Client: The target is the HicA toxin of a Microbacteriaceae toxin-antitoxin system: MAAPQNITPDSRQILDQIEYHATTHKIGWNDLVTMLKEVAEVEESHGGGKIDVHLGNQRLEIRRPDGVPVSEATVLEVRRMFKHAGWMG

The starting antibody Fv is: VH: QVQLQQSGPEDVKPGASVKISCKASGYSSDENFLWLNWVKQSPGKGLEWLAHIDDDGDINYNPSLKSRATLTVDKSSSTVYLELRSLTSEDSSVYYCARRSLDPSGTLGVYWGQGTTVTVSS VL: DIVMTQTPSSLPVSLGDQASISCRSSQSLDRGFSPIKLEWYLQKPGQSPKLLIYKASDRASGVPDRFSGSGSGTDFTLKISRVEAEDLGIYYCFQNSRRPGTFGAGTKLELK

Predicted complex (target, then binder):
């Protein structure tokens, strides 16, 4: 699947954080969702407590964390989705 | 601060195998073995990337290894191993492990082991 | 495999000089989505390599601002604005935009 050409600078920063090891970064839910909407199809739940992300033939369900940053496990799942698309890795 | 300690030098004969270790220490993380790369440096020559284990546990190898290498992990000791089989004199080199990590400001750093010298005597 | 060609192979300098090292790739390193994974390393005698620049232009942790990187596509440059004695050694470029990652052959920065 072709990668998007026009990614905003804020979303580029989030992508770089995901690419370059997420364990020391604090990525907020809203920033993650905003970036995902720029690069994939995103369907939000009514309460905003989860999203469904579609990228090519891949689907990932992500739940909003109780804390401010998304978990490292969530970031790694997103990274794996991008690797399967051939965009990262 | 993450520190990488590699196993000691190996002096082996052609056709043998060697298993090099790279132990991460100093800081707790389930990811101490992640984003770790193996790099070869031949005497008087440049650098060659050999293999890595990525952030999500994917393992990839340089095709130049021709399936002679196996990267394994012991999570309980935060140690990554690189096994090289069917050694020839071309494999005589210094082997480095290197782990990528971000500092608190989000800036990339790469932490290298001290190197393991492998000498294959024909 | 992507071939990384560094020039020059040896760069004699005086301390305080500006130095410039070129690295060219056999294919474009632009992947559109991912950042360009072009890096510069310094290796001093008897030491492990040290990362200086990543993403073609970003300084690594602890690297002084006299080091700068630039470039895109196939052409990349490392500049040192004022060479200090601690900067002497062998510089390597490395690409990891396309697997397998590959290094240039090195540029030796040495005193005249």
């Amino acid at each position: 699947m072709a990668a998007p050409q026009n990614i905003t600078p804020d979303s580029r920063q989030i992508l770089d954080q995901i690419e370059y090891h997420a364990t020391t970064h604090k990525i907020g839910w809203n920033d993650l969702v905003t970036m995902l909407k720029e690069v994939a199809e995103v369907e939000e739940s009514h309460g905003g407590g989860k999203i469904d992300v579609h990228l090519g033939n891949q689907r990932l369900e992500i739940r909003r964390p109780d804390g401010v940053p998304v978990s490292e496990a969530t970031v790694l799942e997103v990274r794996r989705m991008f690797k399967h698309a051939g965009w990262m890795g | 601060q993450v520190q990488l300690q590699q196993s000691g030098p190996e002096d082996v004969k052609p056709g043998a195998s060697v298993k090099i270790s790279c132990k991460a220490s100093g800081y707790s993380s389930d990811e101490n073995f992640l984003w770790l790369n193996w790099v070869k440096q031949s005497p008087g020559k440049g650098l060659e990337w050999l293999a890595h284990i990525d952030d999500d546990g994917d393992i990839n190898y340089n095709p130049s290894l021709k399936s002679r290498a196996t990267l394994t992990v012991d999570k309980s000791s935060s140690t990554v191993y690189l096994e090289l089989r069917s050694l020839t004199s071309e494999d005589s080199s210094v082997y480095y492990c290197a782990r990528r990590s971000l500092d608190p400001s989000g800036t990339l750093g790469v932490y290298w082991g001290q190197g393991t010298t492998v000498t294959v005597s024909s | 495999d992507i071939v990384m060609t560094q020039t020059p192979s040896s760069l004699p300098v005086s301390l305080g000089d500006q130095a410039s090292i070129s690295c060219r790739s056999s294919q474009s390193l632009d992947r559109g989505f991912s950042p360009i994974k072009l890096e510069w390393y310094l290796q001093k005698p008897g030491q492990s390599p040290k990362l200086l620049i990543y993403k073609a232009s970003d300084r690594a942790s602890g690297v002084p601002d006299r080091f700068s990187g630039s470039g895109s596509g196939t052409d990349f440059t490392l500049k040192i604005s004022r060479v200090e004695a601690e900067d002497l050694g062998i510089y390597y470029c490395f690409q990891n935009s396309r697997r397998p990652g590959t290094f240039g052959a090195g540029t030796k920065l040495e005193l005249k």

Consultant: All structures and binding effects here are computed predictions, not measurements.

Client: Take H:Ser101→Trp + L:Lys55→Tyr, numbering each chain sequentially and leaving target residues unprefixed. H:Ser101 has no steady contact; L:Lys55 salt-bridges Asp16 and touches Tyr20. Which should bind more strongly, variant or start?

Consultant: The variant, by a large predicted margin, so it becomes the running best. L:Tyr55 lies against Arg12 and hydrogen-bonds to Asp16, while H:Trp101 makes no steady contact. The pose shifts, bringing H:Arg100 onto Tyr20 and H:Leu102 onto Asp16. Neither edit can be credited alone.

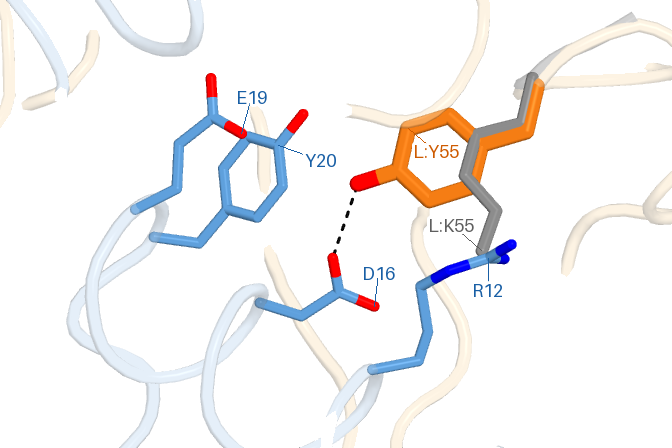
L:Lys55→Tyr near Arg12 and Asp16, overlaid on the new pose, with the old side chain gray, the new orange and target residues blue. The close-ups each come from a single predicted structure, whose polar contacts are dashed; only those that persist from model to model count as bonds in the text.

Client: Is H:Asp54→Glu + H:Leu102→Asn predicted to bind better? H:Asp54 salt-bridges Arg79 and Lys83; H:Leu102 rests against Asp16, Gln17 and Tyr20.

Consultant: No, predicted far worse, and no reliable pose emerges. The longer acid may misalign the bridges, or asparagine may sacrifice nonpolar packing.

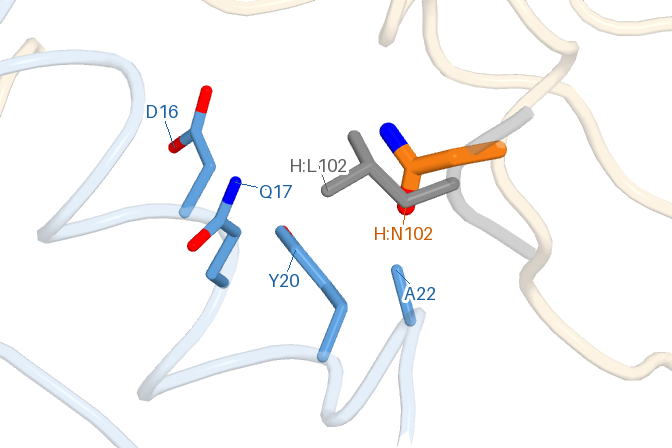
H:Leu102→Asn overlaid on the earlier pose, near Asp16, Gln17 and Tyr20.

Client: Would H:Asn32→Glu strengthen binding? This CDR-H1 asparagine has no steady target contact.

Consultant: No, predicted binding weakens. Glutamate finds no partner either, and H:Asp55 gains a bridge to Arg79, so the contacts don't explain the loss.

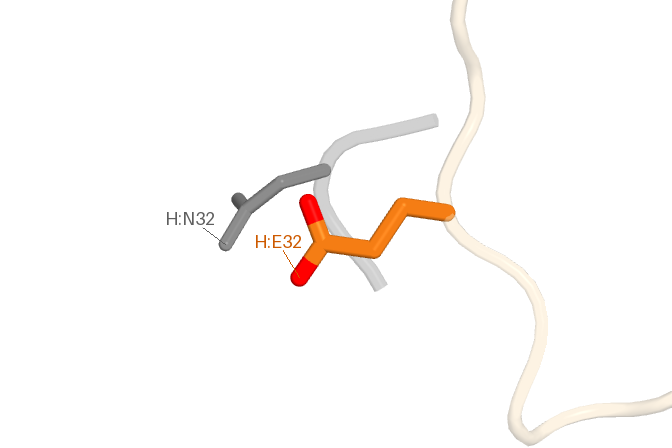
The site of H:Asn32→Glu.

Client: H:Leu108, in CDR-H3, touches Tyr20. How does H:Leu108→Met rank against the running best?

Consultant: The running best is predicted stronger. Methionine still reaches Tyr20, but Arg79 trades its bridge with H:Asp54 for one with H:Asp55. Branched leucine may seat the interface better.

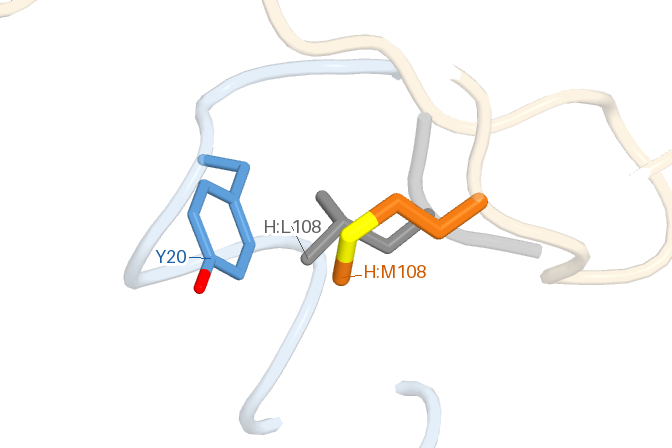
H:Leu108→Met beside Tyr20.

Client: Is H:Leu102→Tyr + L:Asn96→Phe expected to bind better? The leucine covers Asp16, Gln17 and Tyr20; L:Asn96 lacks steady contact.

Consultant: No, predicted far worse, with no dependable pose. Either ring might crowd its surroundings.

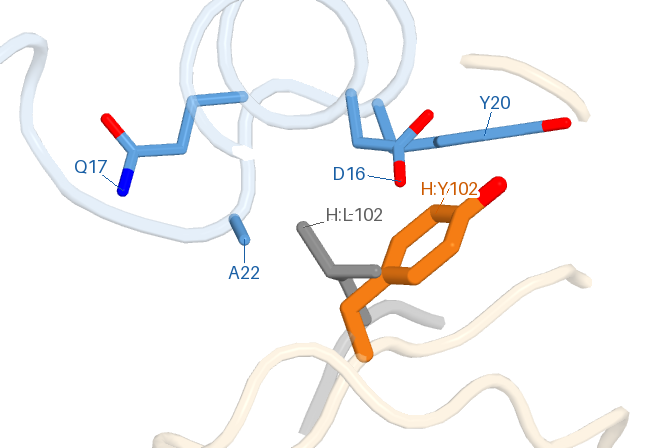
H:Leu102→Tyr overlaid on the earlier pose, near Asp16, Gln17 and Tyr20.

Client: Would binding improve with L:Arg99→His? This CDR-L3 arginine only grazes Gly89.

Consultant: No, it is expected to weaken. Histidine makes no lasting contact. Arginine's reach and charge may suit the target's C-terminus.

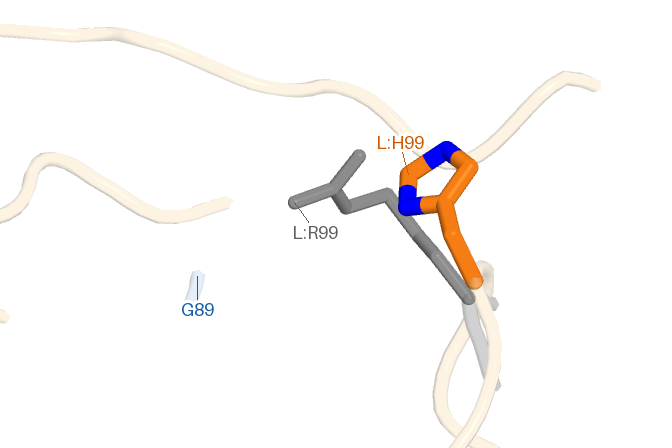
L:Arg99→His near Gly89.

Client: Rank H:Phe33→Leu + H:Asp58→Gly against the running best. H:Phe33 has no steady contact; H:Asp58 pairs with Lys83.

Consultant: The running best is predicted far stronger. Neither new residue engages, the pose shifts, and H:Asp54 and H:Asp56 lose their Arg79 bridges. Lost charge or altered loop support could be responsible.

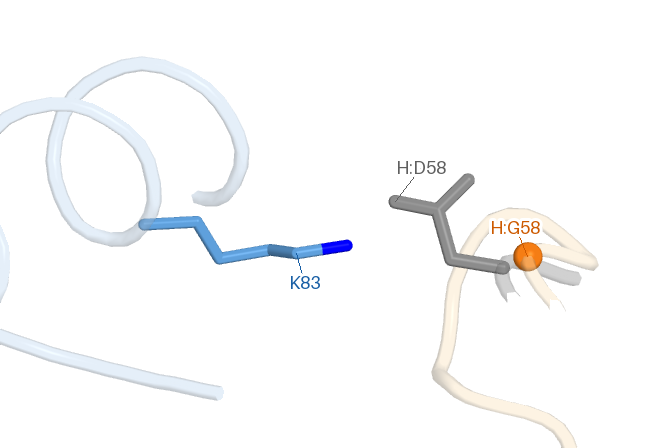
H:Asp58→Gly near Lys83.

Client: H:Asp55, in CDR-H2, touches His21. Is H:Asp55→Asn predicted to be better?

Consultant: No, predicted worse. Asparagine hydrogen-bonds to Arg79 and the backbones of Glu19 and His21, but H:Asp54 loses its Arg79 bridge, which may outweigh those gains.

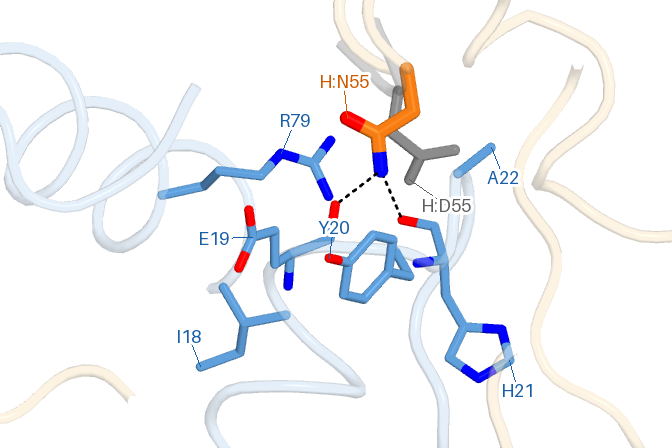
H:Asp55→Asn among Glu19, His21 and Arg79.

Client: Would H:Trp35→Asn tighten binding? This CDR-H1 tryptophan leans on Tyr20 and Gly89.

Consultant: No, predicted binding stays about the same, so the edit is set aside. Asparagine merely brushes Glu19, Tyr20 and Arg79, and in a shifted pose H:Asp56 switches from Arg79 to Arg80. The large ring seems dispensable.

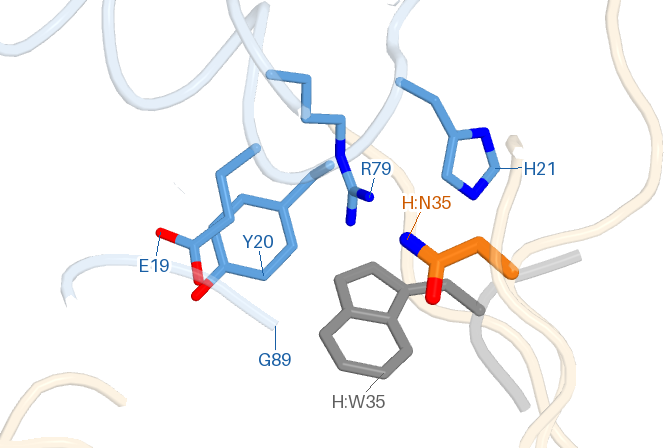
H:Trp35→Asn near Glu19, Tyr20 and Gly89.

Client: How does H:Asp30→Trp + L:Tyr55→Asn rank? H:Asp30 touches Thr24; L:Tyr55 engages Arg12 and Asp16.

Consultant: Far below the running best in predicted binding, without a trustworthy pose. Asparagine may be too short to replace tyrosine, or tryptophan too bulky.

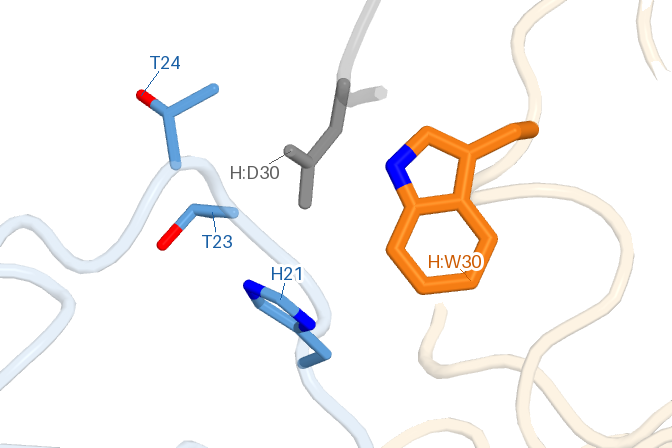
H:Asp30→Trp overlaid on the earlier pose, near His21, Thr23 and Thr24.

Client: Is H:Trp35→Asn + H:Asp55→Leu + H:Arg100→Tyr + L:Pro35→Phe predicted to bind better? Currently H:Trp35 touches Tyr20 and Gly89, H:Asp55 meets His21, H:Arg100 meets Tyr20, and L:Pro35 meets Arg12.

Consultant: Yes, predicted better, and all four carry forward. H:Leu55 nestles against Tyr20, His21 and Arg79, H:Tyr100 against Tyr20, and L:Phe35 against Arg12, while H:Asn35 skims the surface. H:Asp56 and H:Asp58 gain bridges to Arg80. Nonpolar packing beside the charge pairs may help, though no edit's share is isolated.

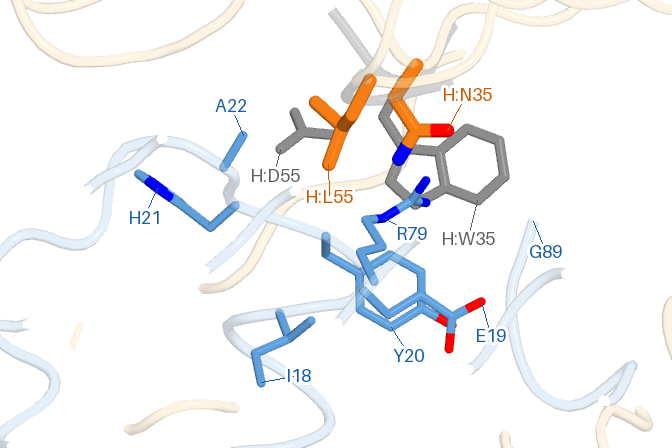
H:Asp55→Leu + H:Trp35→Asn near Tyr20, His21 and Arg79.

Client: Would H:Asp54→Asn + H:Asp56→Val strengthen binding? Both acids bridge to Lys83, with H:Asp54 also holding Arg79 and H:Asp56 holding Arg80.

Consultant: No, predicted binding falls sharply. The pose shifts, with H:Asn54 bonding to the Gly89 backbone and H:Val56 touching Leu76. Neutral side chains probably serve this basic patch poorly.

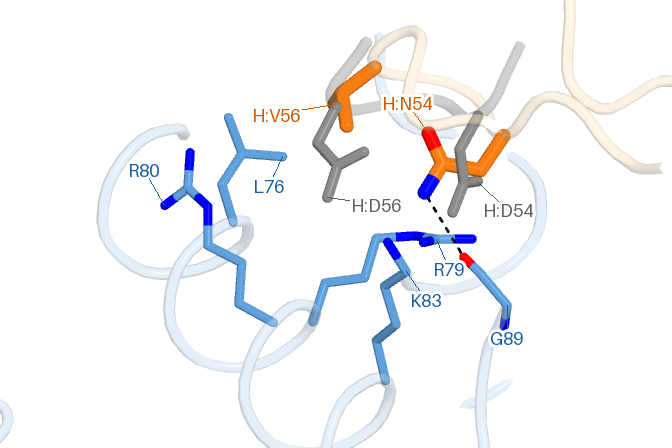
H:Asp54→Asn + H:Asp56→Val near Leu76, Arg79, Arg80 and Lys83.

Client: Rank H:Leu36→Ile against the running best. This CDR-H1 leucine has no steady target contact.

Consultant: The variant is predicted stronger and becomes the running best. Isoleucine doesn't engage the target either. L:Tyr55 gains a hydrogen bond to Tyr20 and H:Asp56 reaches Leu76, while H:Asp58 loses Arg80 and H:Leu55 loses Tyr20. The effect is presumably indirect, perhaps through loop shape.

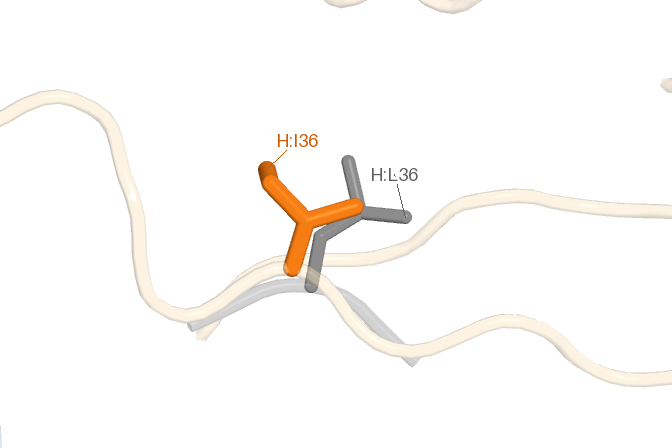
The site of H:Leu36→Ile.

Client: H:Asn32 now hydrogen-bonds to Glu72. Is H:Asn32→Glu predicted to be better here?

Consultant: No, predicted comparable, and it isn't kept. Glutamate makes hydrogen bonds along the loop from His21 to Thr24. The cost of stripping water from its charge may offset them.

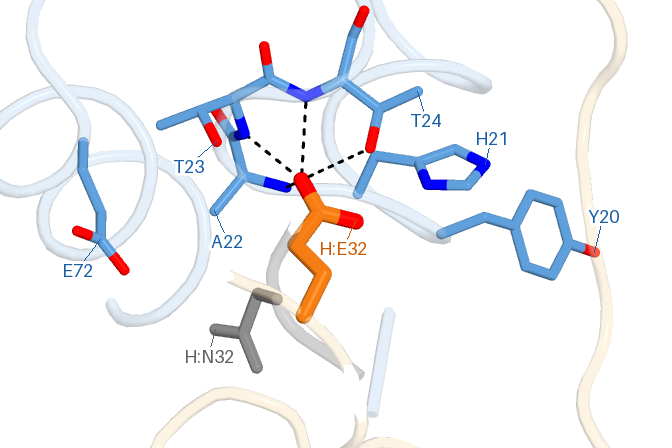
H:Asn32→Glu near His21, Thr23, Thr24 and Glu72.

Client: Would binding get stronger with L:Asp58→Asn? This CDR-L2 aspartate salt-bridges Arg12.

Consultant: No, predicted binding is about unchanged, and the running best stands. Asparagine loses the contact, suggesting that this bridge contributes little.

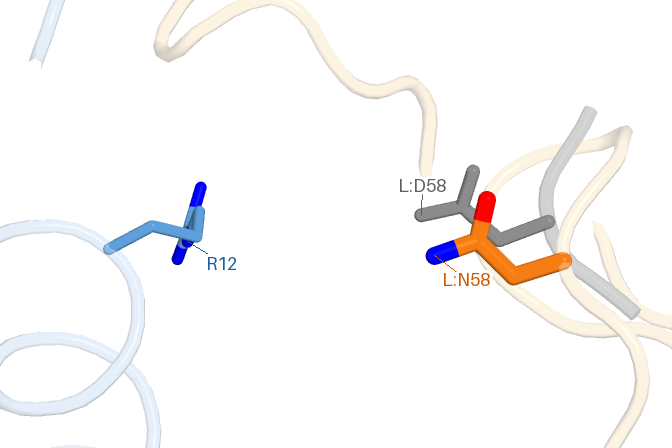
L:Asp58→Asn near Arg12.

Client: How does H:Ser28→Thr + H:Leu102→Phe + L:Lys37→His + L:Tyr54→Trp rank? H:Ser28 grazes Thr24, and H:Leu102 covers Asp16, Gln17, Tyr20 and His21. L:Lys37 bridges to Glu19, while framework L:Tyr54 lacks steady contact.

Consultant: The running best is predicted far stronger, and the variant's pose is uncertain. Crowding by H:Phe102 or loss of the Glu19 charge pair is plausible, but the edits can't be separated.

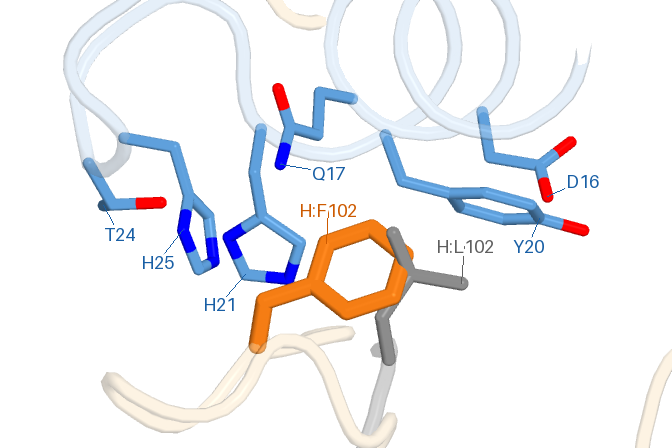
H:Leu102→Phe overlaid on the earlier pose, near Asp16, Tyr20 and His21.

Client: Which design is best overall?

Consultant: The one carrying H:Trp35→Asn + H:Leu36→Ile + H:Asp55→Leu + H:Arg100→Tyr + H:Ser101→Trp + L:Pro35→Phe + L:Lys55→Tyr. It has a confidently modelled interface and is predicted to bind far better than the start: VH: QVQLQQSGPEDVKPGASVKISCKASGYSSDENFLNINWVKQSPGKGLEWLAHIDLDGDINYNPSLKSRATLTVDKSSSTVYLELRSLTSEDSSVYYCARYWLDPSGTLGVYWGQGTTVTVSS VL: DIVMTQTPSSLPVSLGDQASISCRSSQSLDRGFSFIKLEWYLQKPGQSPKLLIYYASDRASGVPDRFSGSGSGTDFTLKISRVEAEDLGIYYCFQNSRRPGTFGAGTKLELK

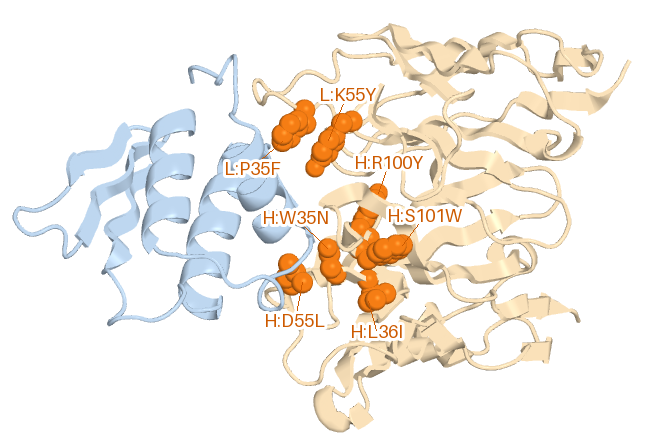
The final complex, with the target pale blue, the binder pale orange and changed side chains as orange spheres.

Client: What does this target want from a binder?

Consultant: The predictions favor an acidic CDR-H2, with H:Asp54, H:Asp56 and H:Asp58 facing the helix that bears Arg79, Arg80 and Lys83. Around Tyr20 and His21 they favor nonpolar and aromatic packing from H:Leu55, H:Tyr100, H:Leu102 and H:Leu108, with H:Ile36 apparently helping indirectly. In the light chain, the favored design has a hydrogen-bonding ring, L:Tyr55, at Asp16 and Tyr20, and long basic side chains, L:Lys37 and L:Arg99, at Glu19 and Gly89 respectively.

They argue against changing those three aspartates or replacing H:Leu102 with asparagine or a ring, although those edits always come with others. H:Met108 and L:His99 each weaken predicted binding alone. Avoid chasing hydrogen bonds for their own sake: H:Asn55 and H:Glu32 can add them without any predicted gain.